Interviewer: Let's start with the two sequences and the site. What is the target?

Designer: It is an S1 motif domain-containing protein from Actinomycetes, possibly one domain of a longer chain.
Target: MEPQARVRYEVVRCSVYGHAPYGLLIESEDGERGFVDSSYITDNPGEPWPAVGQQLRCVVLCYTGDGRLCAAAIPLYVEMVAAADDPAAAADQWGSLTGRGRQHD

Interviewer: And the binder?

Designer: A nanobody, numbered sequentially along the chain shown.
Starting nanobody: QVQLVESGGGLVQAGGSLRLSCAASGSISSINYMGWYRQAPGKQRELVATINTGGITLYADSVKGRFTISRDNAKNTVYLQMNSLKPEDTAVYYCRHYMSYTADDPGYWGQGTQVTVSS

Predicted structure:
């Protein structure tokens, strides 16, 4: 069950293998395929999406019912979660600061 | 390789002001983020304020209305104007620099500058 050992808020290295209307198609360094929803790609509307082939640090949000990894790539979100001793508290703080709340509960 | 040079910390009475500066140099991309975290004794390091190259800012609720972050993109320098300082603002303030989406670059921290607010 190694691909399902990842927990919510874990930081994982991913690569972008495609763009879809709904977001980024990603593959983790362990070969798990998933996506970053368009609302979790950037905190700057004018910033271009990461290019196909680009590597990212992503934060694990959940798995879909069919086993795909769902992750966030927003630079500030990833930064706050990665830097925190308590990742869940950091994610809550990000939601409070941005007015977005937790989006996968 | 990014180097961060901080200045502007010190001792100030409650209600006073300080201005922190942090200059970044080295291999800096055109799209990056700079900001300030702080850590008081016995507490976790917390975000204070951040700003990207496009000028988008975000502040911790505890400092909104009192602190202002700004940057000079030509100098890759970030400033934190801290007004109406309170004893609870006492902490080591760390400059933070990171770049969007860089999996191989976890970002950089300054060495920290002490801010002490006496009451």

Interviewer: Where does it sit?

Designer: On a patch that mixes greasy residues (P50, L56, P75, L76) with charged ones (R13, E47, R57, E79). CDR3 does most of the work. Binder Y101 reaches into a pocket lined by target E47, P50, L56, A73 and P75, R96 pairs with E79, and D104 pairs with R13. CDR1 and CDR2 cover the edges. All structures here, and every gain, loss or lack of change, are computed estimates, not measurements.

Interviewer: The first mutant is A103Q, in CDR3. Is it affinity-enhancing, affinity-reducing or affinity-neutral?

Designer: Affinity-reducing, by prediction, so the parent stays. A103 is a small residue resting against target Q55 and L56. Q103 finds no dependable position in the model. Its longer, polar side chain is probably a poor fit there.

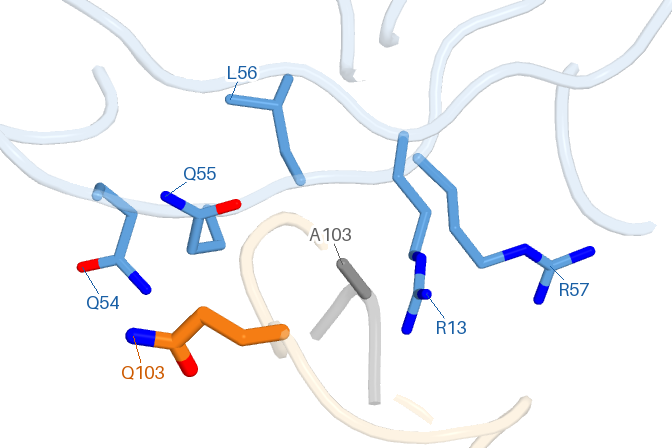
Close-up of A103Q with target residues R13, Q54, Q55, L56 and R57; the old side chain is gray, the new one orange and the target blue. Each close-up shows one of several predicted models, with close polar atoms joined by dashes; some don't hold up in repeat predictions, and the text doesn't count them.

Interviewer: Next is Y98L, also in CDR3. How would you characterise its effect on binding?

Designer: Neutral: predicted binding is essentially unaltered, and the parent is kept. Y98 lies against target P75 and E79, and L98 touches the same two. Leucine's greasy bulk seems to stand in for the aromatic ring.

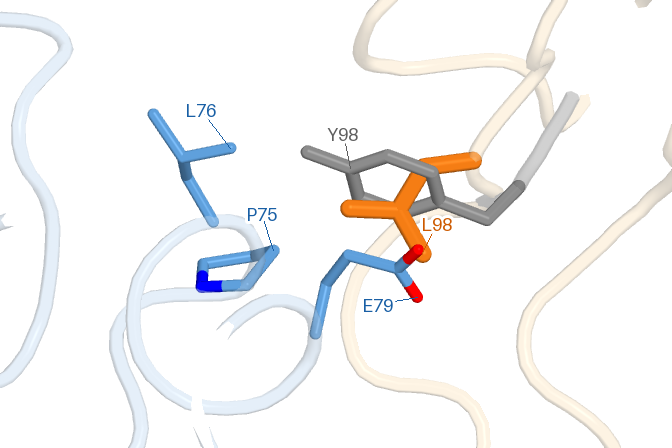
Close-up of Y98L with target residues P75, L76 and E79.

Interviewer: Back to 103 with A103V. Does it weaken or strengthen the association?

Designer: It is predicted to do neither, so the parent holds. V103 keeps Q55 and L56, adds contact with R13 and R57, and its backbone hydrogen-bonds to R13. The extra contacts bring no predicted gain, and they don't show why.

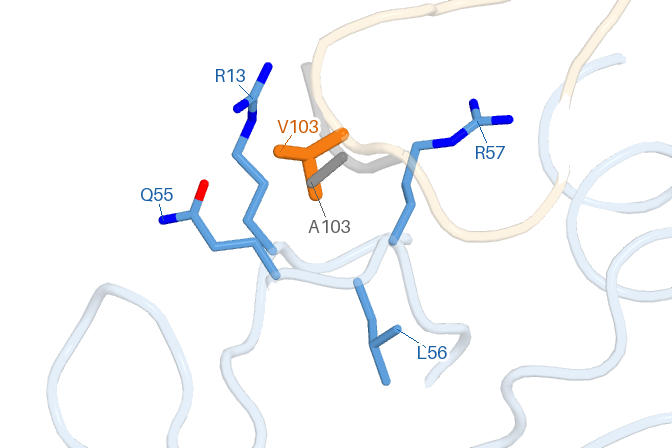
Close-up of A103V with target residues R13, Q55, L56 and R57.

Interviewer: And A103T, at the same position?

Designer: Affinity-neutral in the predictions; the parent is unchanged. T103 keeps Q55 and L56 and also meets R13. Like valine, threonine is compact, which is probably why it is tolerated.

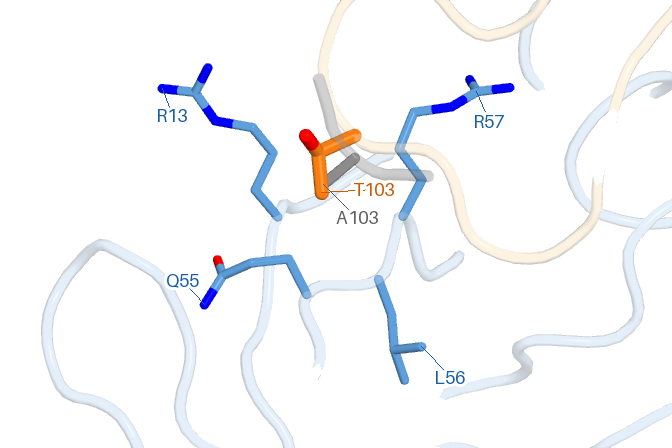
Close-up of A103T with target residues R13, Q55, L56 and R57.

Interviewer: A103E puts a negative charge there, with R13 and R57 nearby. What is its effect?

Designer: Unfavourable: predicted binding suffers, and the parent stays. The contacts of A103 with Q55 and L56 are not reliably replaced, because E103 has no settled placement. Nearby positive charge doesn't rescue it; length may be the problem, as it may be for glutamine.

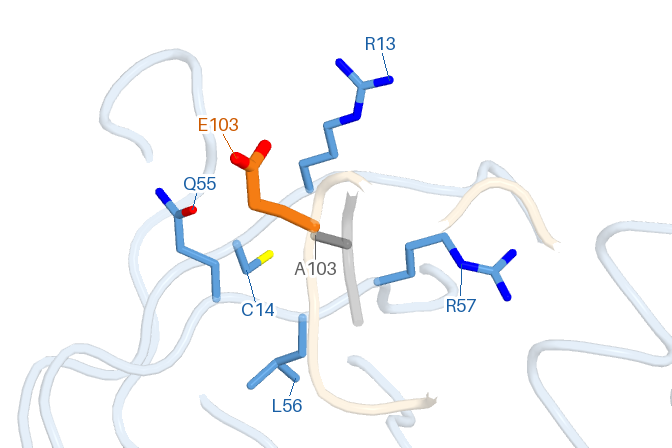
Close-up of A103E with target residues R13, C14, Q55, L56 and R57.

Interviewer: M99T changes a CDR3 residue between Y98 and S100. Weaker or stronger?

Designer: Weaker, by prediction, so the parent remains. M99 has no steady contact with the target, and T99 isn't placed reliably either. The contacts leave this loss unexplained.

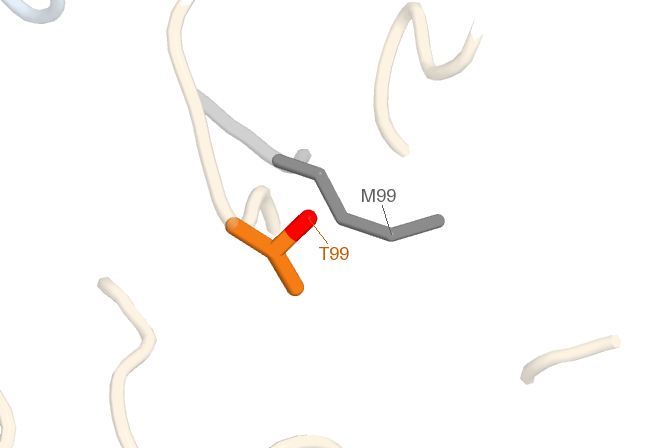
Close-up of M99T, with no target residue near enough to be drawn.

Interviewer: How do you categorise T102Y, beside the pocket residue Y101?

Designer: Affinity-reducing, as modelled, and the parent carries on. T102 only grazes target Q55 and R57. Y102 can't be positioned with any certainty; a large ring is probably too much for this spot.

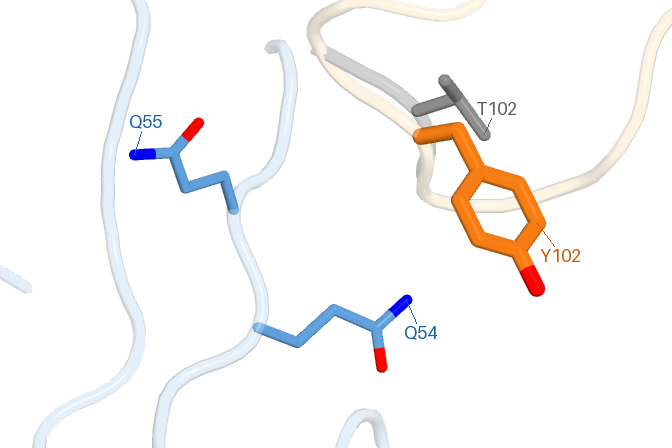
Close-up of T102Y with target residues Q54 and Q55.

Interviewer: Y98E returns to the residue facing P75 and E79. What does it do?

Designer: Unfavourable: binding is expected to suffer, and the parent stays. The model gives E98 no trustworthy pose. A negative charge close to target E79 would likely be repelled, and the greasy surface facing P75 is lost too.

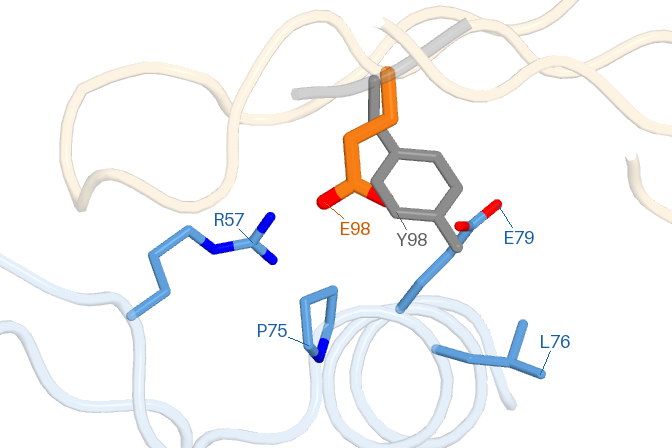
Close-up of Y98E with target residues R57, P75, L76 and E79.

Interviewer: R96Y/D104E makes two swaps in CDR3. Does the mutant weaken or strengthen the association?

Designer: It weakens it, in the predictions, so the parent is retained. R96 forms a salt bridge with target E79, and D104 forms one with R13. Neither Y96 nor E104 has a firm placement. Tyrosine can't replace arginine's charge, but the two swaps came together, so the loss can't be assigned to either.

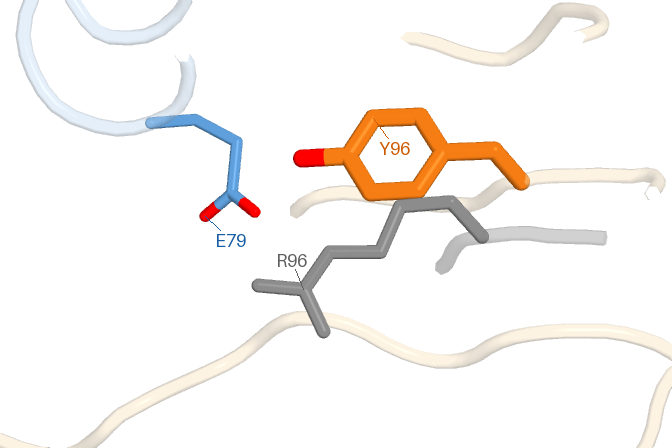
Close-up of R96Y with target residue E79.

Interviewer: Y101F removes one hydroxyl from the residue in the pocket. Which category?

Designer: Affinity-enhancing, and by a large predicted margin: this mutant becomes the parent. Y101 hydrogen-bonds to the backbone of target I41. F101 gives that up but touches I41 directly, keeps E47, P50, L56, A73 and P75, and gains a backbone hydrogen bond to Q54. T102 also gains a backbone-to-backbone bond with R57, while A103 loses L56. A less polar ring probably suits this mostly greasy pocket.

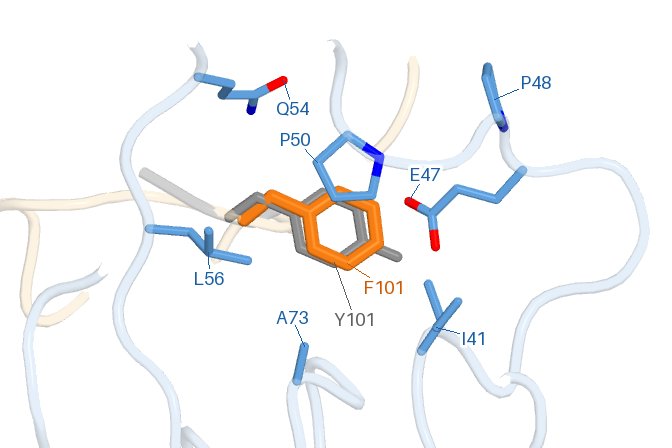
Close-up of Y101F with target residues I41, E47, P48, P50, Q54, L56 and A73.

Interviewer: On that new parent, Y33W enlarges an aromatic residue in CDR1. What is the effect?

Designer: Strongly unfavourable, by prediction, so the F101 parent stays. Y33 hydrogen-bonds to target E47 and rests on P75. W33 loses both and leans on D43 instead. The bond between T102 and R57 disappears as well. Tryptophan's bulk probably doesn't fit here.

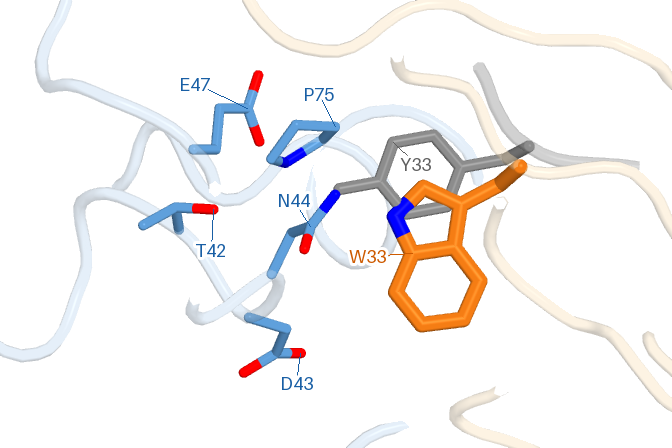
Close-up of Y33W with target residues T42, D43, N44, E47 and P75.

Interviewer: S100G strips a small side chain from CDR3. Weaker or stronger?

Designer: Much weaker, as predicted, and the parent is kept. S100 hydrogen-bonds to target E47 and sits against P75. G100 has no side chain to make that bond and keeps only a faint touch on P75, which likely accounts for much of the loss.

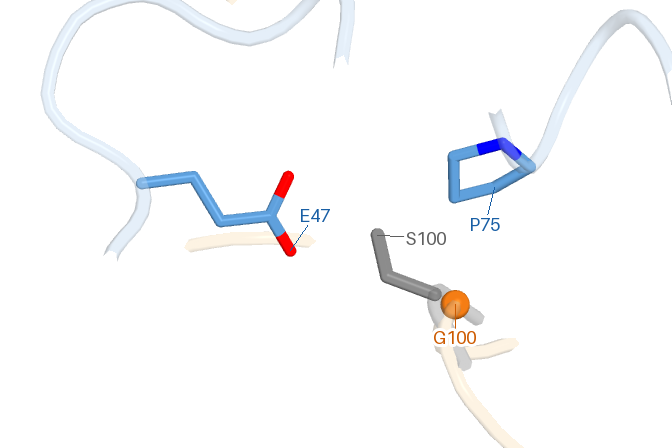
Close-up of S100G with target residues E47 and P75.

Interviewer: Y98S tries a small polar residue at 98. How do you categorise it?

Designer: Affinity-reducing, with a large predicted drop; the parent stands. In this parent, Y98 covers target P75, L76 and E79. S98 has no well-defined position, and it is probably too small and polar to cover that surface.

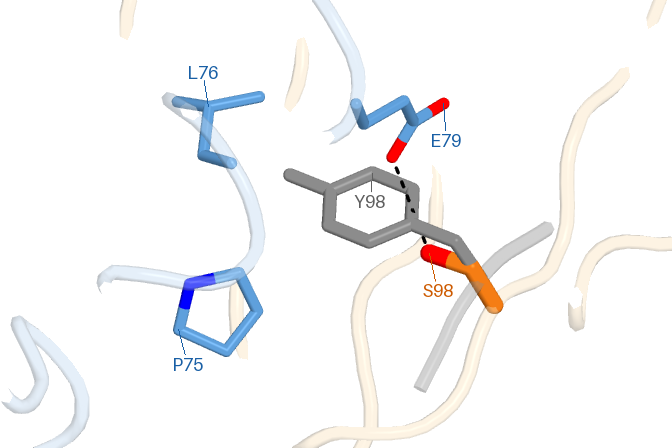
Close-up of Y98S with target residues P75, L76 and E79.

Interviewer: L58Y moves to CDR2, where L58 lies near L76, L97 and T98. What happens?

Designer: Unfavourable: predicted binding declines, and the parent remains. L58 makes only light contact with those three target residues. Y58 presses on all of them more firmly, and A103 regains L56, yet the mutant ranks lower. The contacts don't explain it.

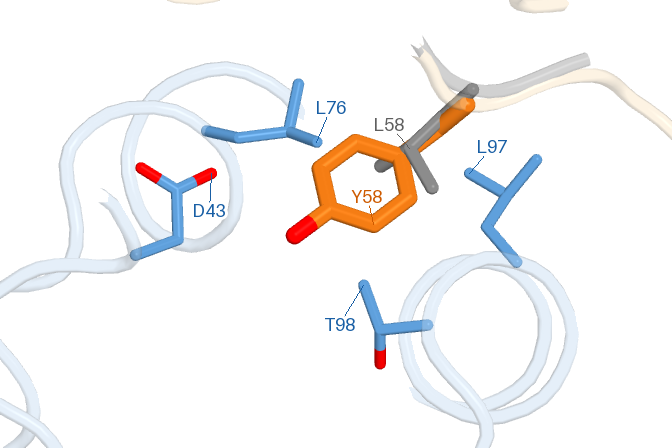
Close-up of L58Y with target residues D43, L76, L97 and T98.

Interviewer: R96Y/F101D changes the salt-bridge residue and the pocket residue together. Does it weaken or strengthen the association?

Designer: It weakens it greatly, by prediction, so the parent stays. The model holds neither Y96 against target E79 nor D101 in the pocket. A negative charge near E47 and greasy neighbours is probably unwelcome, though the pair doesn't show how much each swap costs.

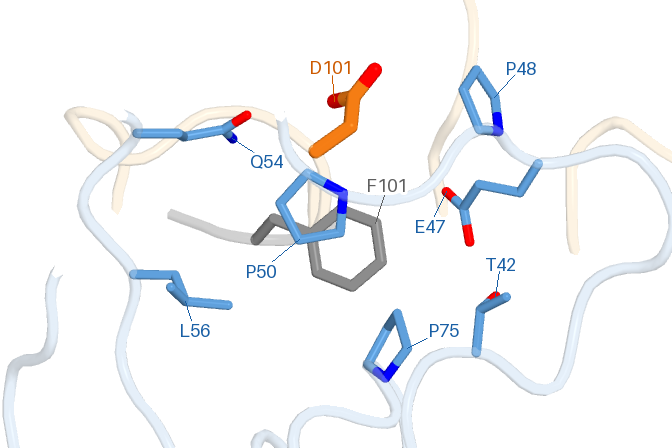
Close-up of F101D, laid onto the parent's pose, with target residues T42, E47, P48, P50, Q54, L56 and P75.

Interviewer: F101M/D105S keeps a greasy residue in the pocket and alters D105 nearby. Which category?

Designer: Affinity-reducing, again by a large predicted margin; the parent is untouched. F101 fills the pocket, and D105 makes a backbone hydrogen bond to target R57. Neither M101 nor S105 is placed with confidence. Methionine lacks the aromatic ring, which may matter, but the swaps aren't separated.

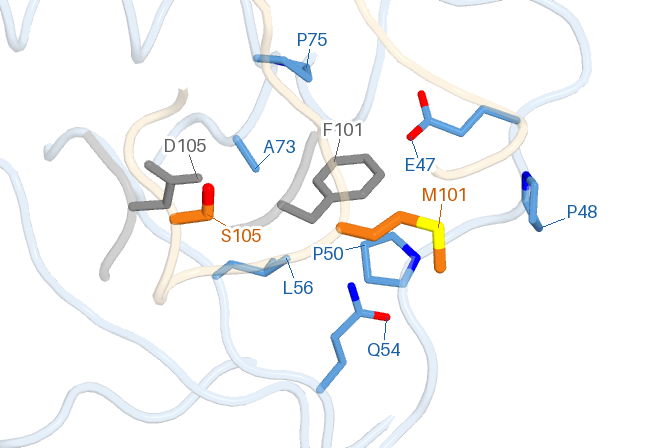
Close-up of F101M/D105S with target residues E47, P48, P50, Q54, L56, A73 and P75.

Interviewer: L58V/Y98F trims one greasy residue in CDR2 and removes a hydroxyl in CDR3. What is the effect?

Designer: Favourable: predicted binding improves, and this mutant becomes the parent. V58 sits more firmly on target L76 and L97 than L58 did, but no longer reaches T98. F98 keeps P75, L76 and E79. Both swaps leave greasy side chains on a greasy surface, which probably suits it, but the gain belongs to the pair.

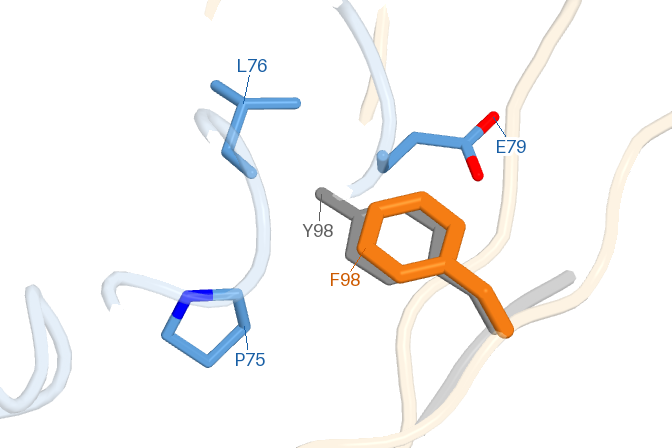
Close-up of Y98F with target residues P75, L76 and E79.

Interviewer: I31N places a polar residue in CDR1, near N44 and E47. Weaker or stronger?

Designer: Stronger, by prediction, so N31 joins the parent. I31 only brushes target N44 and E47, while N31 settles against E47. Elsewhere, Y33 now touches D43, and N52 meets N44 and hydrogen-bonds to the backbone of D43. A polar side chain likely suits this polar edge better than isoleucine.

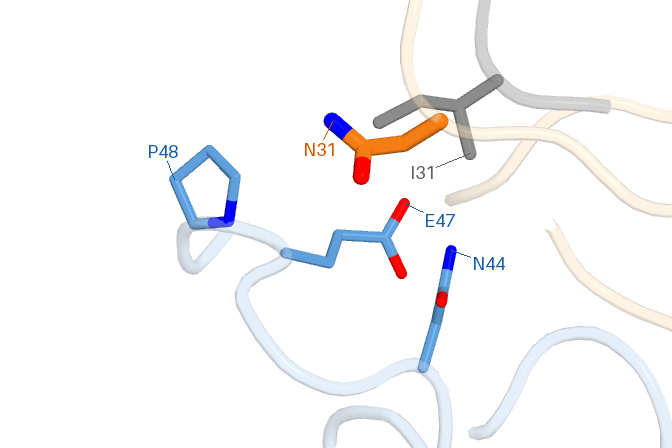
Close-up of I31N with target residues N44, E47 and P48.

Interviewer: The last mutant is I56R, in CDR2. How do you categorise it?

Designer: Affinity-reducing, with a large predicted loss, so the parent stays. I56 rests on target P45. R56 has no dependable position, and a long charged chain is probably a poor replacement for a greasy one against proline.

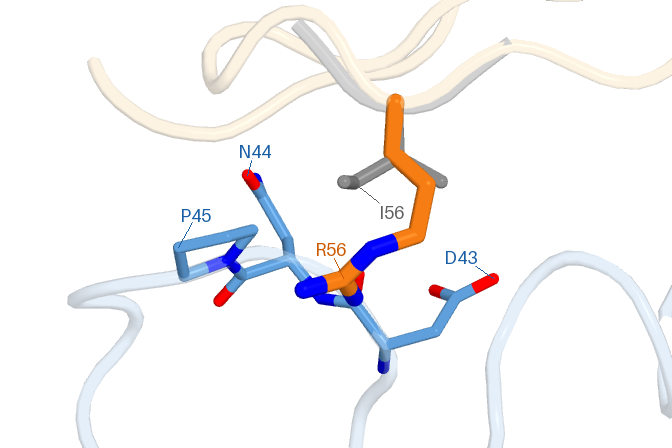
Close-up of I56R, laid onto the parent's pose, with target residues D43, N44 and P45.

Interviewer: So which design finishes best?

Designer: The parent carrying Y101F, L58V/Y98F and I31N, which is predicted to bind far better than the start.
Final nanobody: QVQLVESGGGLVQAGGSLRLSCAASGSISSNNYMGWYRQAPGKQRELVATINTGGITVYADSVKGRFTISRDNAKNTVYLQMNSLKPEDTAVYYCRHFMSFTADDPGYWGQGTQVTVSS

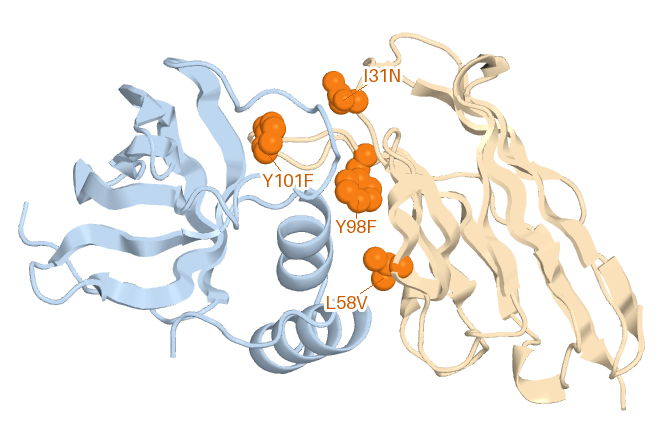
The whole final complex, with the target pale blue, the binder pale orange and the side chains that differ from the start as orange spheres.

Interviewer: What does this target want from a binder?

Designer: The predictions favor an aromatic, greasy residue at 101. Phenylalanine beats tyrosine there, while aspartate and methionine fail, though each was tested alongside another swap. Position 98 needs greasy bulk to cover P75 and L76: leucine matches tyrosine, phenylalanine does well as part of a pair, and serine and glutamate lose.

Around them, keep Y33 and S100, whose side chains can hydrogen-bond to the target's acidic residues. At 103, stay compact: alanine, valine and threonine rank alike, but glutamine and glutamate fall. Keep T102 small too. In CDR2, I56 should stay greasy against P45, and 58 favors valine over tyrosine, with valine's share of its paired gain unknown. Asparagine suits 31, on the polar edge.

R96 is worth keeping for its salt bridge to E79, and D104 for its charge near R13, but neither was tested alone. Avoid negative charge at 98, beside E79, and don't count contacts alone: L58Y gains them and still ranks lower.